The target is a helix-turn-helix conjugative transposon-like domain-containing protein from Bacillota.

Target sequence: MNEIIDLIHLAQRGDKQAEAELVKRYEPLINKYSRQNGILNEDCKQQLTIEFILAIRRFDLDRYVKAK

Starting antibody Fv, with each chain numbered sequentially: VH: QVQLLESGAVLARPGTSVKISCKASGFTFSEAIMHWVKQRPGQGLEWIGGNIISNGKLMYDPKFQGRVTITADTSTSTVFMELSSLRSEDTAVYYCARMLLLRLKYWGQGTLVTVSS VL: DIQMTQSPSSLSASVGDRVTITCKASQDIKNVLSWYQQKPEKAPKSLIYYTDNLEDGVPSRFSGSGSGTDYTLTISSLQPEDFATYYCLQAYSYPFTFGGGTKVEIK

The two are predicted to dock like this:
Amino acid sequence: MNEIIDLIHLAQRGDKQAEAELVKRYEPLINKYSRQNGILNEDCKQQLTIEFILAIRRFDLDRYVKAK
Amino acid sequence: QVQLLESGAVLARPGTSVKISCKASGFTFSEAIMHWVKQRPGQGLEWIGGNIISNGKLMYDPKFQGRVTITADTSTSTVFMELSSLRSEDTAVYYCARMLLLRLKYWGQGTLVTVSS
Amino acid sequence: DIQMTQSPSSLSASVGDRVTITCKASQDIKNVLSWYQQKPEKAPKSLIYYTDNLEDGVPSRFSGSGSGTDYTLTISSLQPEDFATYYCLQAYSYPFTFGGGTKVEIK
């Protein structure tokens, strides 16, 4: 589904609700990689969330859409 | 397989409100981004606003801000547009559309709203 | 707001002619431009997205090009079924805006 691409586009254009929706949809994955010894580490979760948002902002939409 | 089925034509008086619906099928509605488009008789297309269904995020063209309310009911896979304080220039066909990969890929059949005194 | 200036507003052409329709944006829209065909009393149909990606089932005589502020829809050999009005849409930034439309009539 390409709704993720639309959300990334909107987030890159400053839509904070699109950004929040992306974080919400990827939260299970962020949580998975934020666990230490089976326990969620909140500091790690916060850092990975920041890194995810930065990755959204860097995503190359032109390359993705033109790759067909 | 994707379908957007809009509610029937409406005849309304100035100053009243109209609420039209767009029932979706053939895709995961809760993940969709839906839009509304206006077309006056013999005129071009005009974007009204959009809705990120899963979080209720609403974006409106400033021209419609304050008179348009876009809502959704995920249990029935239906998006709604309500237009208040109707005027004669609101006489138009109203389309719902699904955004997918940076364009309005799927469109409803349109709902004619006629505003007459 | 990004204004989309579409030209011409109407044209008449013969079957087989090459037809070119242009949209000019008031600022760079980074290729986030799509083209739609609308026949009388019908909903618009998506033809091309992201400047030059042809929708499935759209004949290859339709093509898109452009960058920055200047975008073009080309019909390489006009057919009778191409009688319609054509619109561009920028979805780069809110509010999304359509061009004014181009009515194509077949001689």

All structures and binding effects described here were computed, and none was measured.

## Candidate 1: heavy 31 and 52

With heavy Glu31Arg and Ile52Phe, predicted binding was about the same as for the starting design. In CDR-H1, Glu31 had sat near the target's negative Glu3, while Arg31 sat near its positive Arg25, trading one like-charge pairing for another. In CDR-H2, the larger Phe52 kept isoleucine's packing against target Leu7 and Ala18 and added Leu10, Asp15 and Gln17, but heavy Ile33 lost Leu7. The starting design remained the parent sequence.

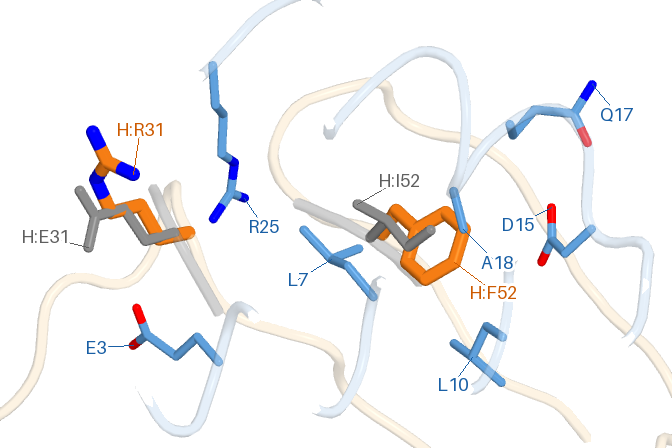
Heavy Ile52Phe and Glu31Arg near target Glu3, Leu7, Ala18 and Arg25, with old side chains gray, new ones orange and target residues blue. In every panel, a dashed line is a polar contact in that particular model; the text counts only contacts that most of the models share.

## Candidate 2: heavy 54 and 98, light 52 and 53

Heavy Ser54Ala and Arg98Thr, with light Asp52Tyr and Asn53Asp, scored far below the parent sequence. The candidate could not be placed reliably on the target. Ser54 had hydrogen-bonded to target Glu21 and Arg25, while Arg98 in CDR-H3 and Asp52 in CDR-L2 had formed salt bridges with target Glu3 and Lys66. Asn53 had made only slight contact. Removing so many polar partners at once probably hurt.

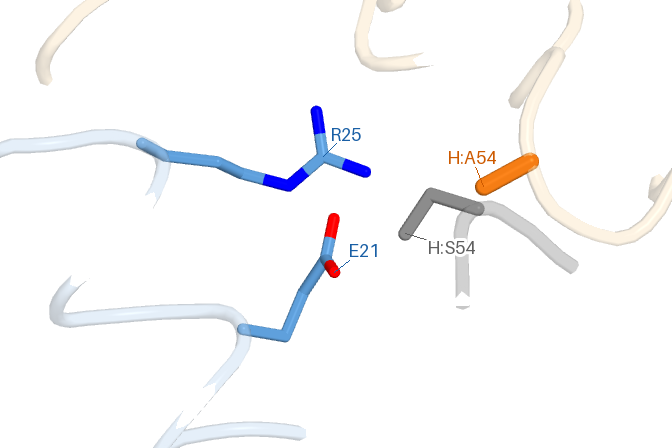
Heavy Ser54Ala beside target Glu21 and Arg25.

## Candidate 3: heavy 33 and 57

Heavy Ile33Lys and Lys57Arg came out far behind in the prediction, with no dependable binding pose. Ile33 in CDR-H1 had rested against target Asp6 and Leu7, and Lys57 in CDR-H2 against Gln17. A charge beside the hydrophobic Leu7 seemed more disruptive than exchanging two positive residues, though the edits were not separated.

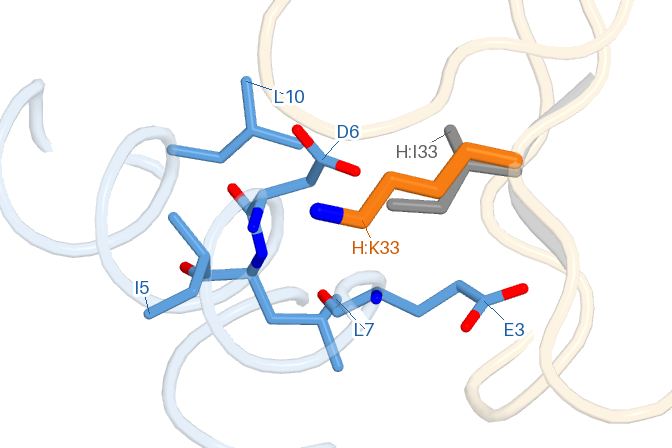
Heavy Ile33Lys laid onto the parent's pose, near target Asp6, Leu7 and Leu10.

## Candidate 4: heavy 54 and light 92

Predicted binding was much weaker with heavy Ser54Phe and light Tyr92Phe, and the pose was uncertain. Both edits removed a hydroxyl. Ser54 had bonded to target Glu21 and Arg25, and Tyr92 in CDR-L3 had packed against and hydrogen-bonded to target Arg13. Phenylalanine could supply neither side-chain bond.

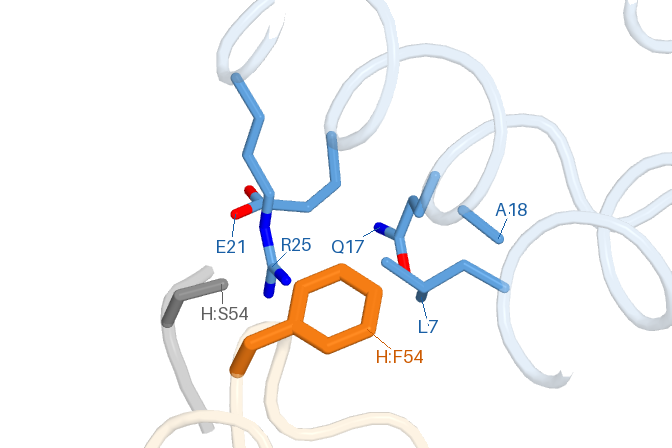
Heavy Ser54Phe among target Gln17, Ala18, Glu21 and Arg25.

## Candidate 5: heavy 102 and light 92

Heavy Leu102His with light Tyr92Trp also scored far below the parent sequence. No convincing complex emerged. Both original residues had met target His9, Leu102 by packing from CDR-H3 and Tyr92 through a backbone hydrogen bond. A polar ring and a bulkier ring may have fitted poorly around that histidine.

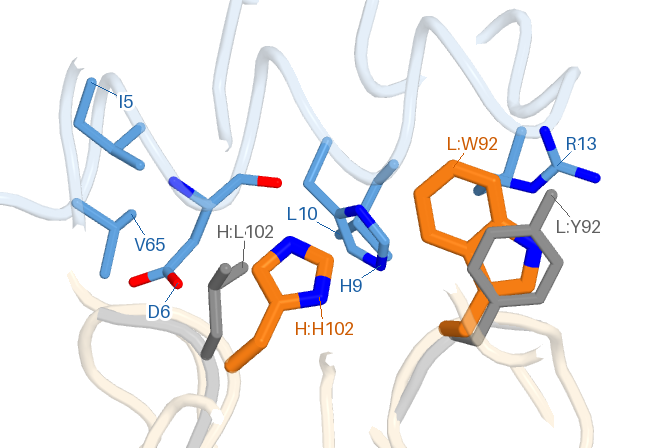
Heavy Leu102His and light Tyr92Trp laid onto the parent's pose, around target Asp6, His9 and Arg13.

## Candidate 6: heavy 31 and light 91

Heavy Glu31Lys and light Ala91Ser came out ahead in the prediction. Lys31 kept the packing and backbone hydrogen bond with target Arg25 while removing the negative charge near Glu3, a plausible benefit. Ser91 in CDR-L3 kept alanine's backbone bond to target His9, and heavy Ile52 gained packing against Gln17. Neither edit could be credited alone, and both entered the parent sequence.

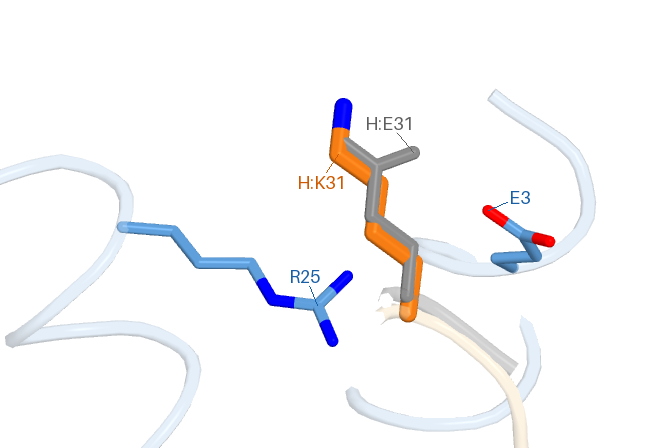
Heavy Glu31Lys with target Glu3 and Arg25.

## Candidate 7: heavy 31 and light 50

Combining heavy Lys31Arg with light Tyr50Asp made predicted binding far weaker and left the pose unresolved. Tyr50 in CDR-L2 had hydrogen-bonded to target Asp62 and packed against it and Val65. Aspartate removed the ring and would have brought two negative charges together. That seemed the likelier problem, since Arg31 had been tolerated in candidate 1.

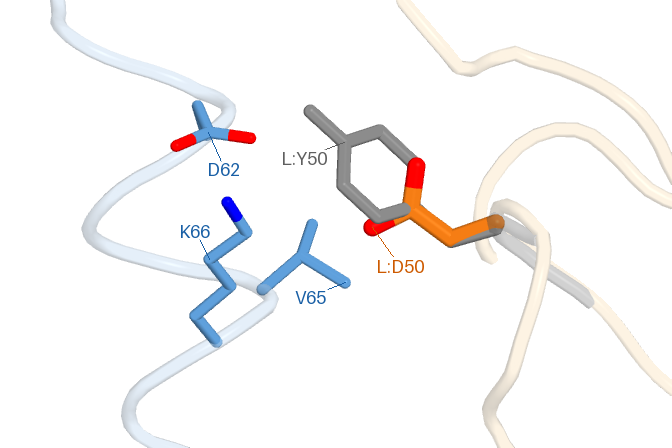
Light Tyr50Asp laid onto the parent's pose, beside target Asp62, Val65 and Lys66.

## Candidate 8: heavy 54

Heavy Ser54Gly scored level with the parent sequence, which was kept. Serine's hydrogen bond to target Glu21 gave way to a glycine backbone bond to Lys24. Heavy Asn55 gained packing against Glu21, while Ile52 lost Gln17. The loop appeared able to make up for the missing hydroxyl.

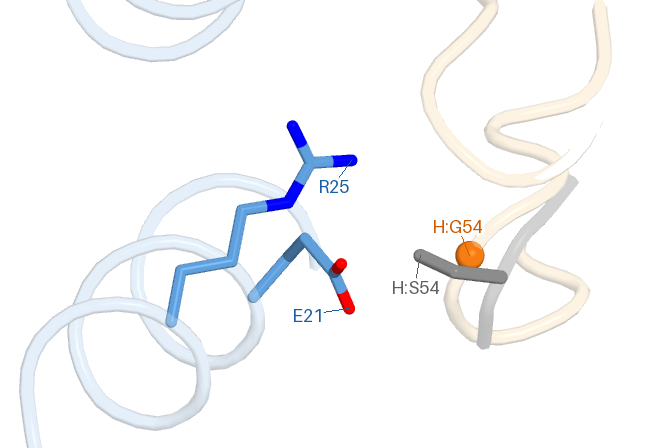
Heavy Ser54Gly next to target Glu21 and Arg25.

## Candidate 9: heavy 100

On its own, heavy Leu100Gly fell far behind in the prediction and gave no trustworthy pose. Leu100 in CDR-H3 had packed against target Asn2 and Glu3. Glycine removed that side chain and may have loosened the loop, a cost this sequence apparently could not absorb.

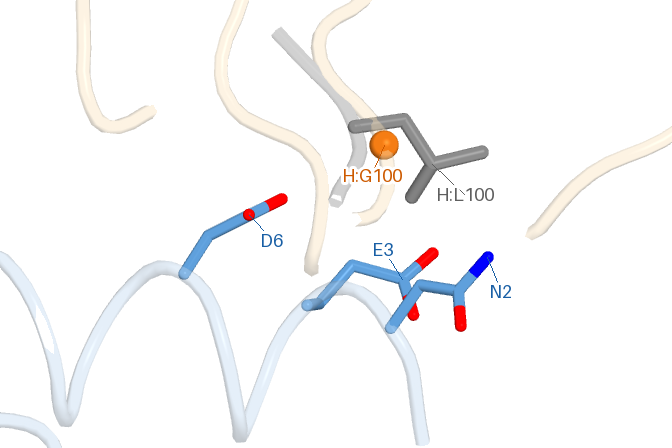
Heavy Leu100Gly near target Asn2, Glu3 and Asp6.

## Candidate 10: heavy 52

Heavy Ile52Val gave much weaker predicted binding. Isoleucine had packed against target Leu7, Gln17 and Ala18, whereas valine, one carbon smaller, only grazed Leu7 and Leu10. Heavy Lys31 also lost its hold on Arg25, and Ile33 lost Asp6. Light Asn31 and Tyr50 gained hydrogen bonds to target Asp62, but these apparently could not offset the looser heavy-chain fit.

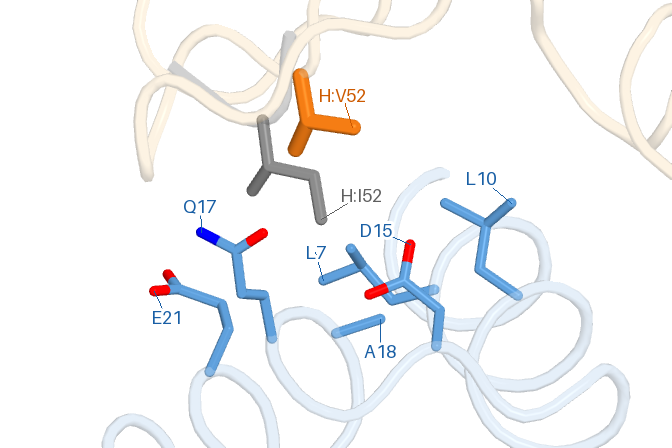
Heavy Ile52Val facing target Leu7, Leu10, Gln17 and Ala18.

## Candidate 11: heavy 57 and 100, light 93 and 96

Heavy Lys57Tyr and Leu100Gly, together with light Ser93Asp and Phe96Tyr, scored above the parent sequence. In CDR-L3, Ser93 had lacked a stable contact, but Asp93 formed a salt bridge with target Arg13. Position 96 still only brushed Leu10. Heavy Tyr57 packed against Asp15 as well as Gln17, and Gly100 exchanged leucine's packing for a backbone hydrogen bond to Asp6.

Elsewhere, heavy Ser54 bonded to target Arg25, light Asn31 bonded to Asp62 and light Tyr49 packed against Val65, although some packing against Asp6, His9 and Gln17 was lost. Since Leu100Gly had fared badly alone, its effect evidently depended on the accompanying edits. All four were carried forward.

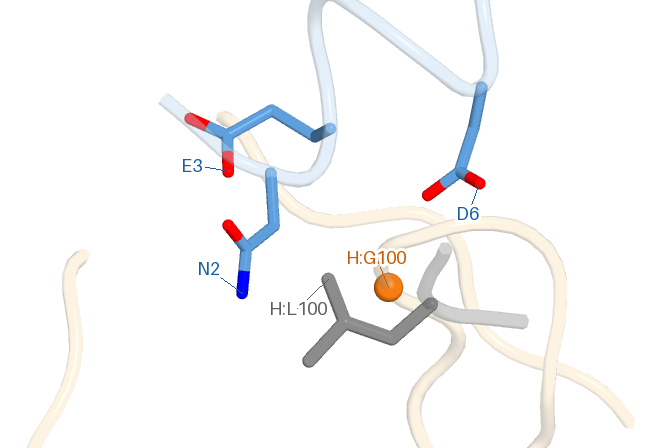
Heavy Leu100Gly with target Asn2, Glu3 and Asp6.

## Candidate 12: heavy 54, 57 and 98, light 91

Heavy Ser54Val, Tyr57Ser and Arg98Asp, plus light Ser91Arg, finished far behind in the prediction. Val54 packed against target Glu21 but lost serine's hydrogen bonds, and the small Ser57 kept Gln17 without reaching Asp15. Reversing the charge at 98 abolished the salt bridge to Glu3. Arg91 retained the backbone bond to His9, but heavy Lys31 and Gly100 lost their bonds to Arg25 and Asp6. The damage was too widespread to assign to one edit.

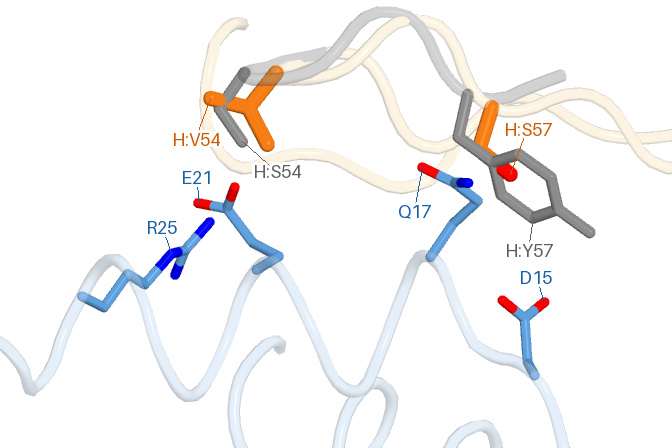
Heavy Ser54Val and Tyr57Ser near target Asp15, Gln17, Glu21 and Arg25.

## Candidate 13: heavy 57

Predicted binding was stronger with heavy Tyr57Arg, which joined the parent sequence. Tyrosine had only packed against target Asp15 and Gln17. Arginine kept the Gln17 contact and formed a salt bridge with Asp15, probably helped by its long reach and broad charged tip. Light Tyr50 also gained a bond to the backbone of target Asp62. In hindsight, this pointed further toward Ile33Lys as the problem in candidate 3.

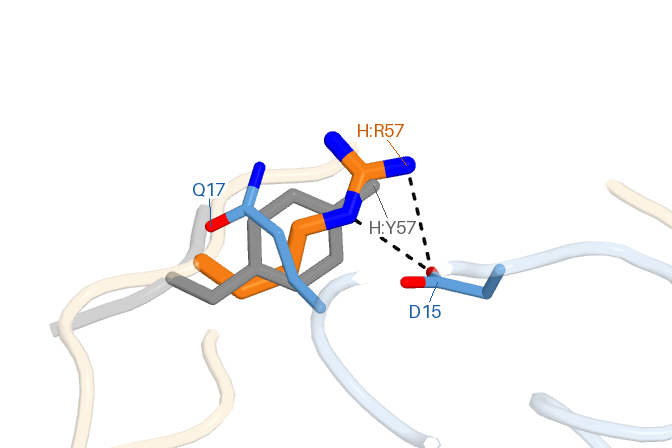
Heavy Tyr57Arg beside target Asp15 and Gln17.

## Candidate 14: heavy 33 and 54, light 50 and 51

Heavy Ile33Leu and Ser54Arg, with light Tyr50Phe and Thr51Gly, scored below the parent sequence. Leu33 preserved the packing against target Leu7. Arg54 formed a salt bridge with Glu21 but brought its charge close to Arg25. Phe50, lacking the hydroxyl, lost the hydrogen bonds to Asp62 and packed only against Val65. Gly51 gave up a faint contact with Lys66, and light Asn53 lost its bond to the Val65 backbone. The new salt bridge apparently did not repay these costs.

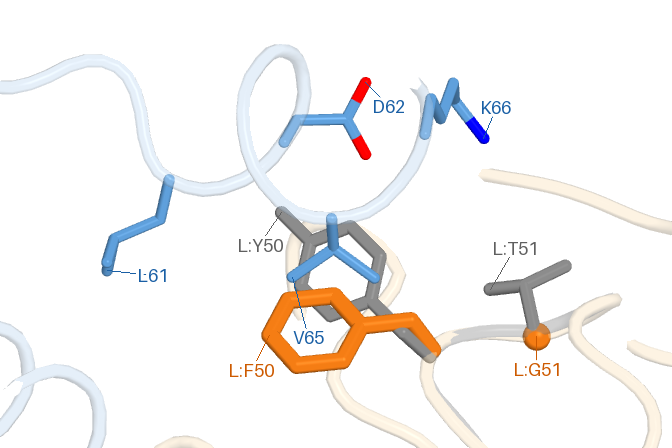
Light Tyr50Phe and Thr51Gly near target Asp62, Val65 and Lys66.

## Candidate 15: heavy 99

Heavy Met99Gly left predicted binding essentially unchanged and was not adopted. Methionine in CDR-H3 had packed against target Asp6, which glycine hardly reached. Its neighbors seemed to compensate: Leu101 made a backbone hydrogen bond with target Asn2, and Leu102 gained packing against Ile5 and Asp6. Light Ser91, however, lost its bond to His9.

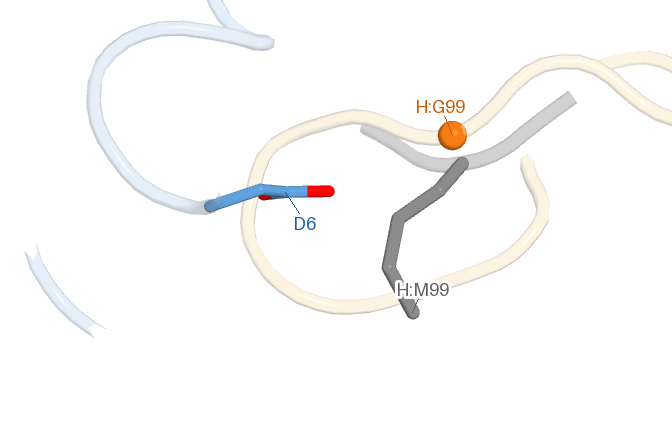
Heavy Met99Gly beside target Asp6.

## Candidate 16: heavy 52

Tried alone, heavy Ile52Phe scored far below the parent sequence. The ring kept target Leu7 and Ala18 and added Leu10. However, heavy Asn55 and light Tyr50 lost their bonds to the backbones of target Gln17 and Asp62, and heavy Met99 lost its packing against Asp6. The extra bulk may have shifted the fit. It had been tolerated alongside Glu31Arg in candidate 1, so the cost seemed to depend on the surrounding sequence.

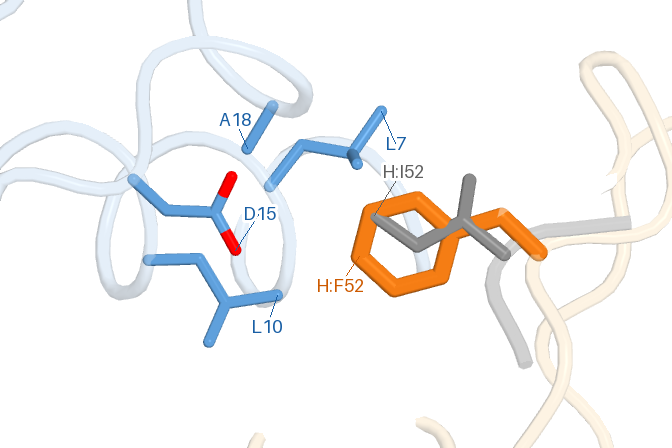
Heavy Ile52Phe among target Leu7, Leu10, Asp15 and Ala18.

## Candidate 17: heavy 54 and 99

Heavy Ser54Gly and Met99Gly together came out even in the prediction, and the parent sequence stood. Gly54 replaced serine's bonds to target Glu21 and Arg25 with a backbone bond to Lys24. Gly99 lost the packing against Asp6, and the surrounding contacts rearranged as in candidate 15. Two individually neutral edits remained neutral when combined.

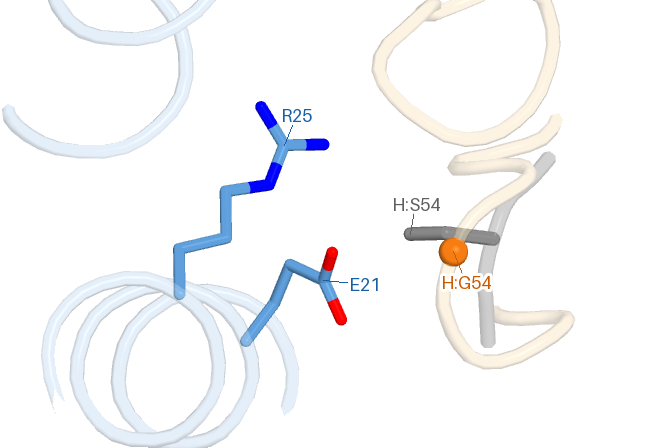
Heavy Ser54Gly near target Glu21 and Arg25.

## Candidate 18: heavy 54

Heavy Ser54Gly alone again made no clear difference to predicted binding and was not kept. A backbone bond to target Lys24 once more replaced the serine's hydrogen bonds. Heavy Asn55 gained packing against Glu21, while light Tyr50 lost its bond to the Asp62 backbone.

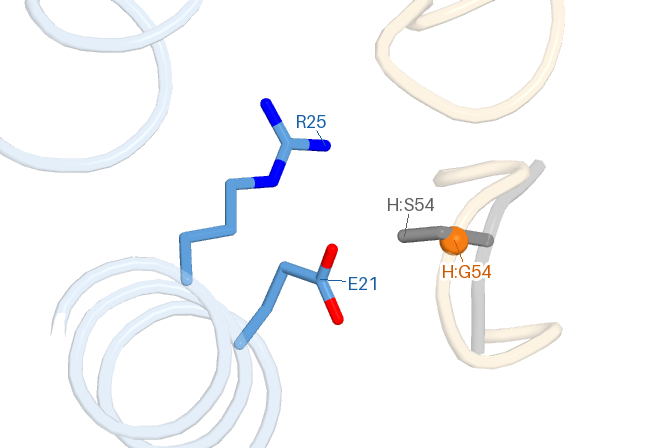
Heavy Ser54Gly with target Glu21 and Arg25.

## What the predictions favored

Candidate 13 was the best design overall, with a confidently modelled interface and far stronger predicted binding than the start. It carried heavy Glu31Lys, Lys57Arg and Leu100Gly, and light Ala91Ser, Ser93Asp and Phe96Tyr.

Final sequence: VH: QVQLLESGAVLARPGTSVKISCKASGFTFSKAIMHWVKQRPGQGLEWIGGNIISNGRLMYDPKFQGRVTITADTSTSTVFMELSSLRSEDTAVYYCARMGLLRLKYWGQGTLVTVSS VL: DIQMTQSPSSLSASVGDRVTITCKASQDIKNVLSWYQQKPEKAPKSLIYYTDNLEDGVPSRFSGSGSGTDYTLTISSLQPEDFATYYCLQSYDYPYTFGGGTKVEIK

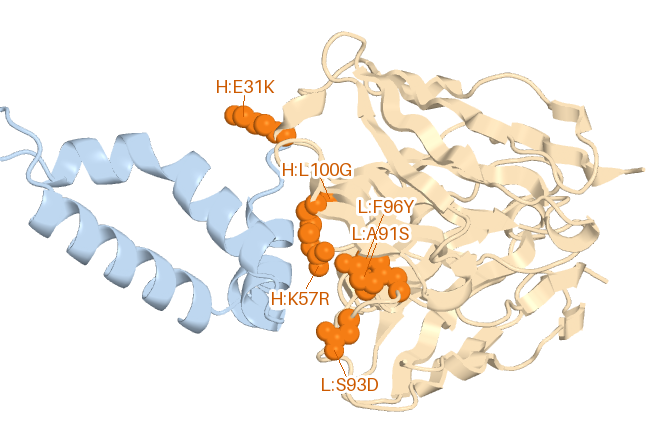
The final complex, with the target pale blue, the binder pale orange and side chains that differ from the start as orange spheres.

The predictions favored opposite charges facing the target's charged residues: heavy Arg57 at Asp15, heavy Arg98 at Glu3, light Asp93 at Arg13 and light Asp52 at Lys66. Only Arg57 was tested as a single edit. The best design also had lysine in place of the heavy Glu31 that had sat near target Glu3.

Around target Leu7 and Ala18, they favored hydrophobic side chains of the existing size, heavy Ile33 and especially Ile52, where valine or phenylalanine alone was costly. Heavy Leu101 and Leu102 held the target's Ile5, Asp6 and His9 through packing and backbone bonds. Light Tyr50 and Tyr92 offered both a ring and a hydroxyl to target Asp62 and Arg13, respectively, and every candidate replacing either scored lower, though always with other edits present.

Heavy 54 accepted serine or glycine, and heavy 99 methionine or glycine, while glycine at heavy 100 was favored only alongside other edits. The predictions argued against bulky residues at heavy 54, a charge at heavy 33, acids facing target Glu3 or Asp62, and giving up established hydrogen bonds merely to add packing.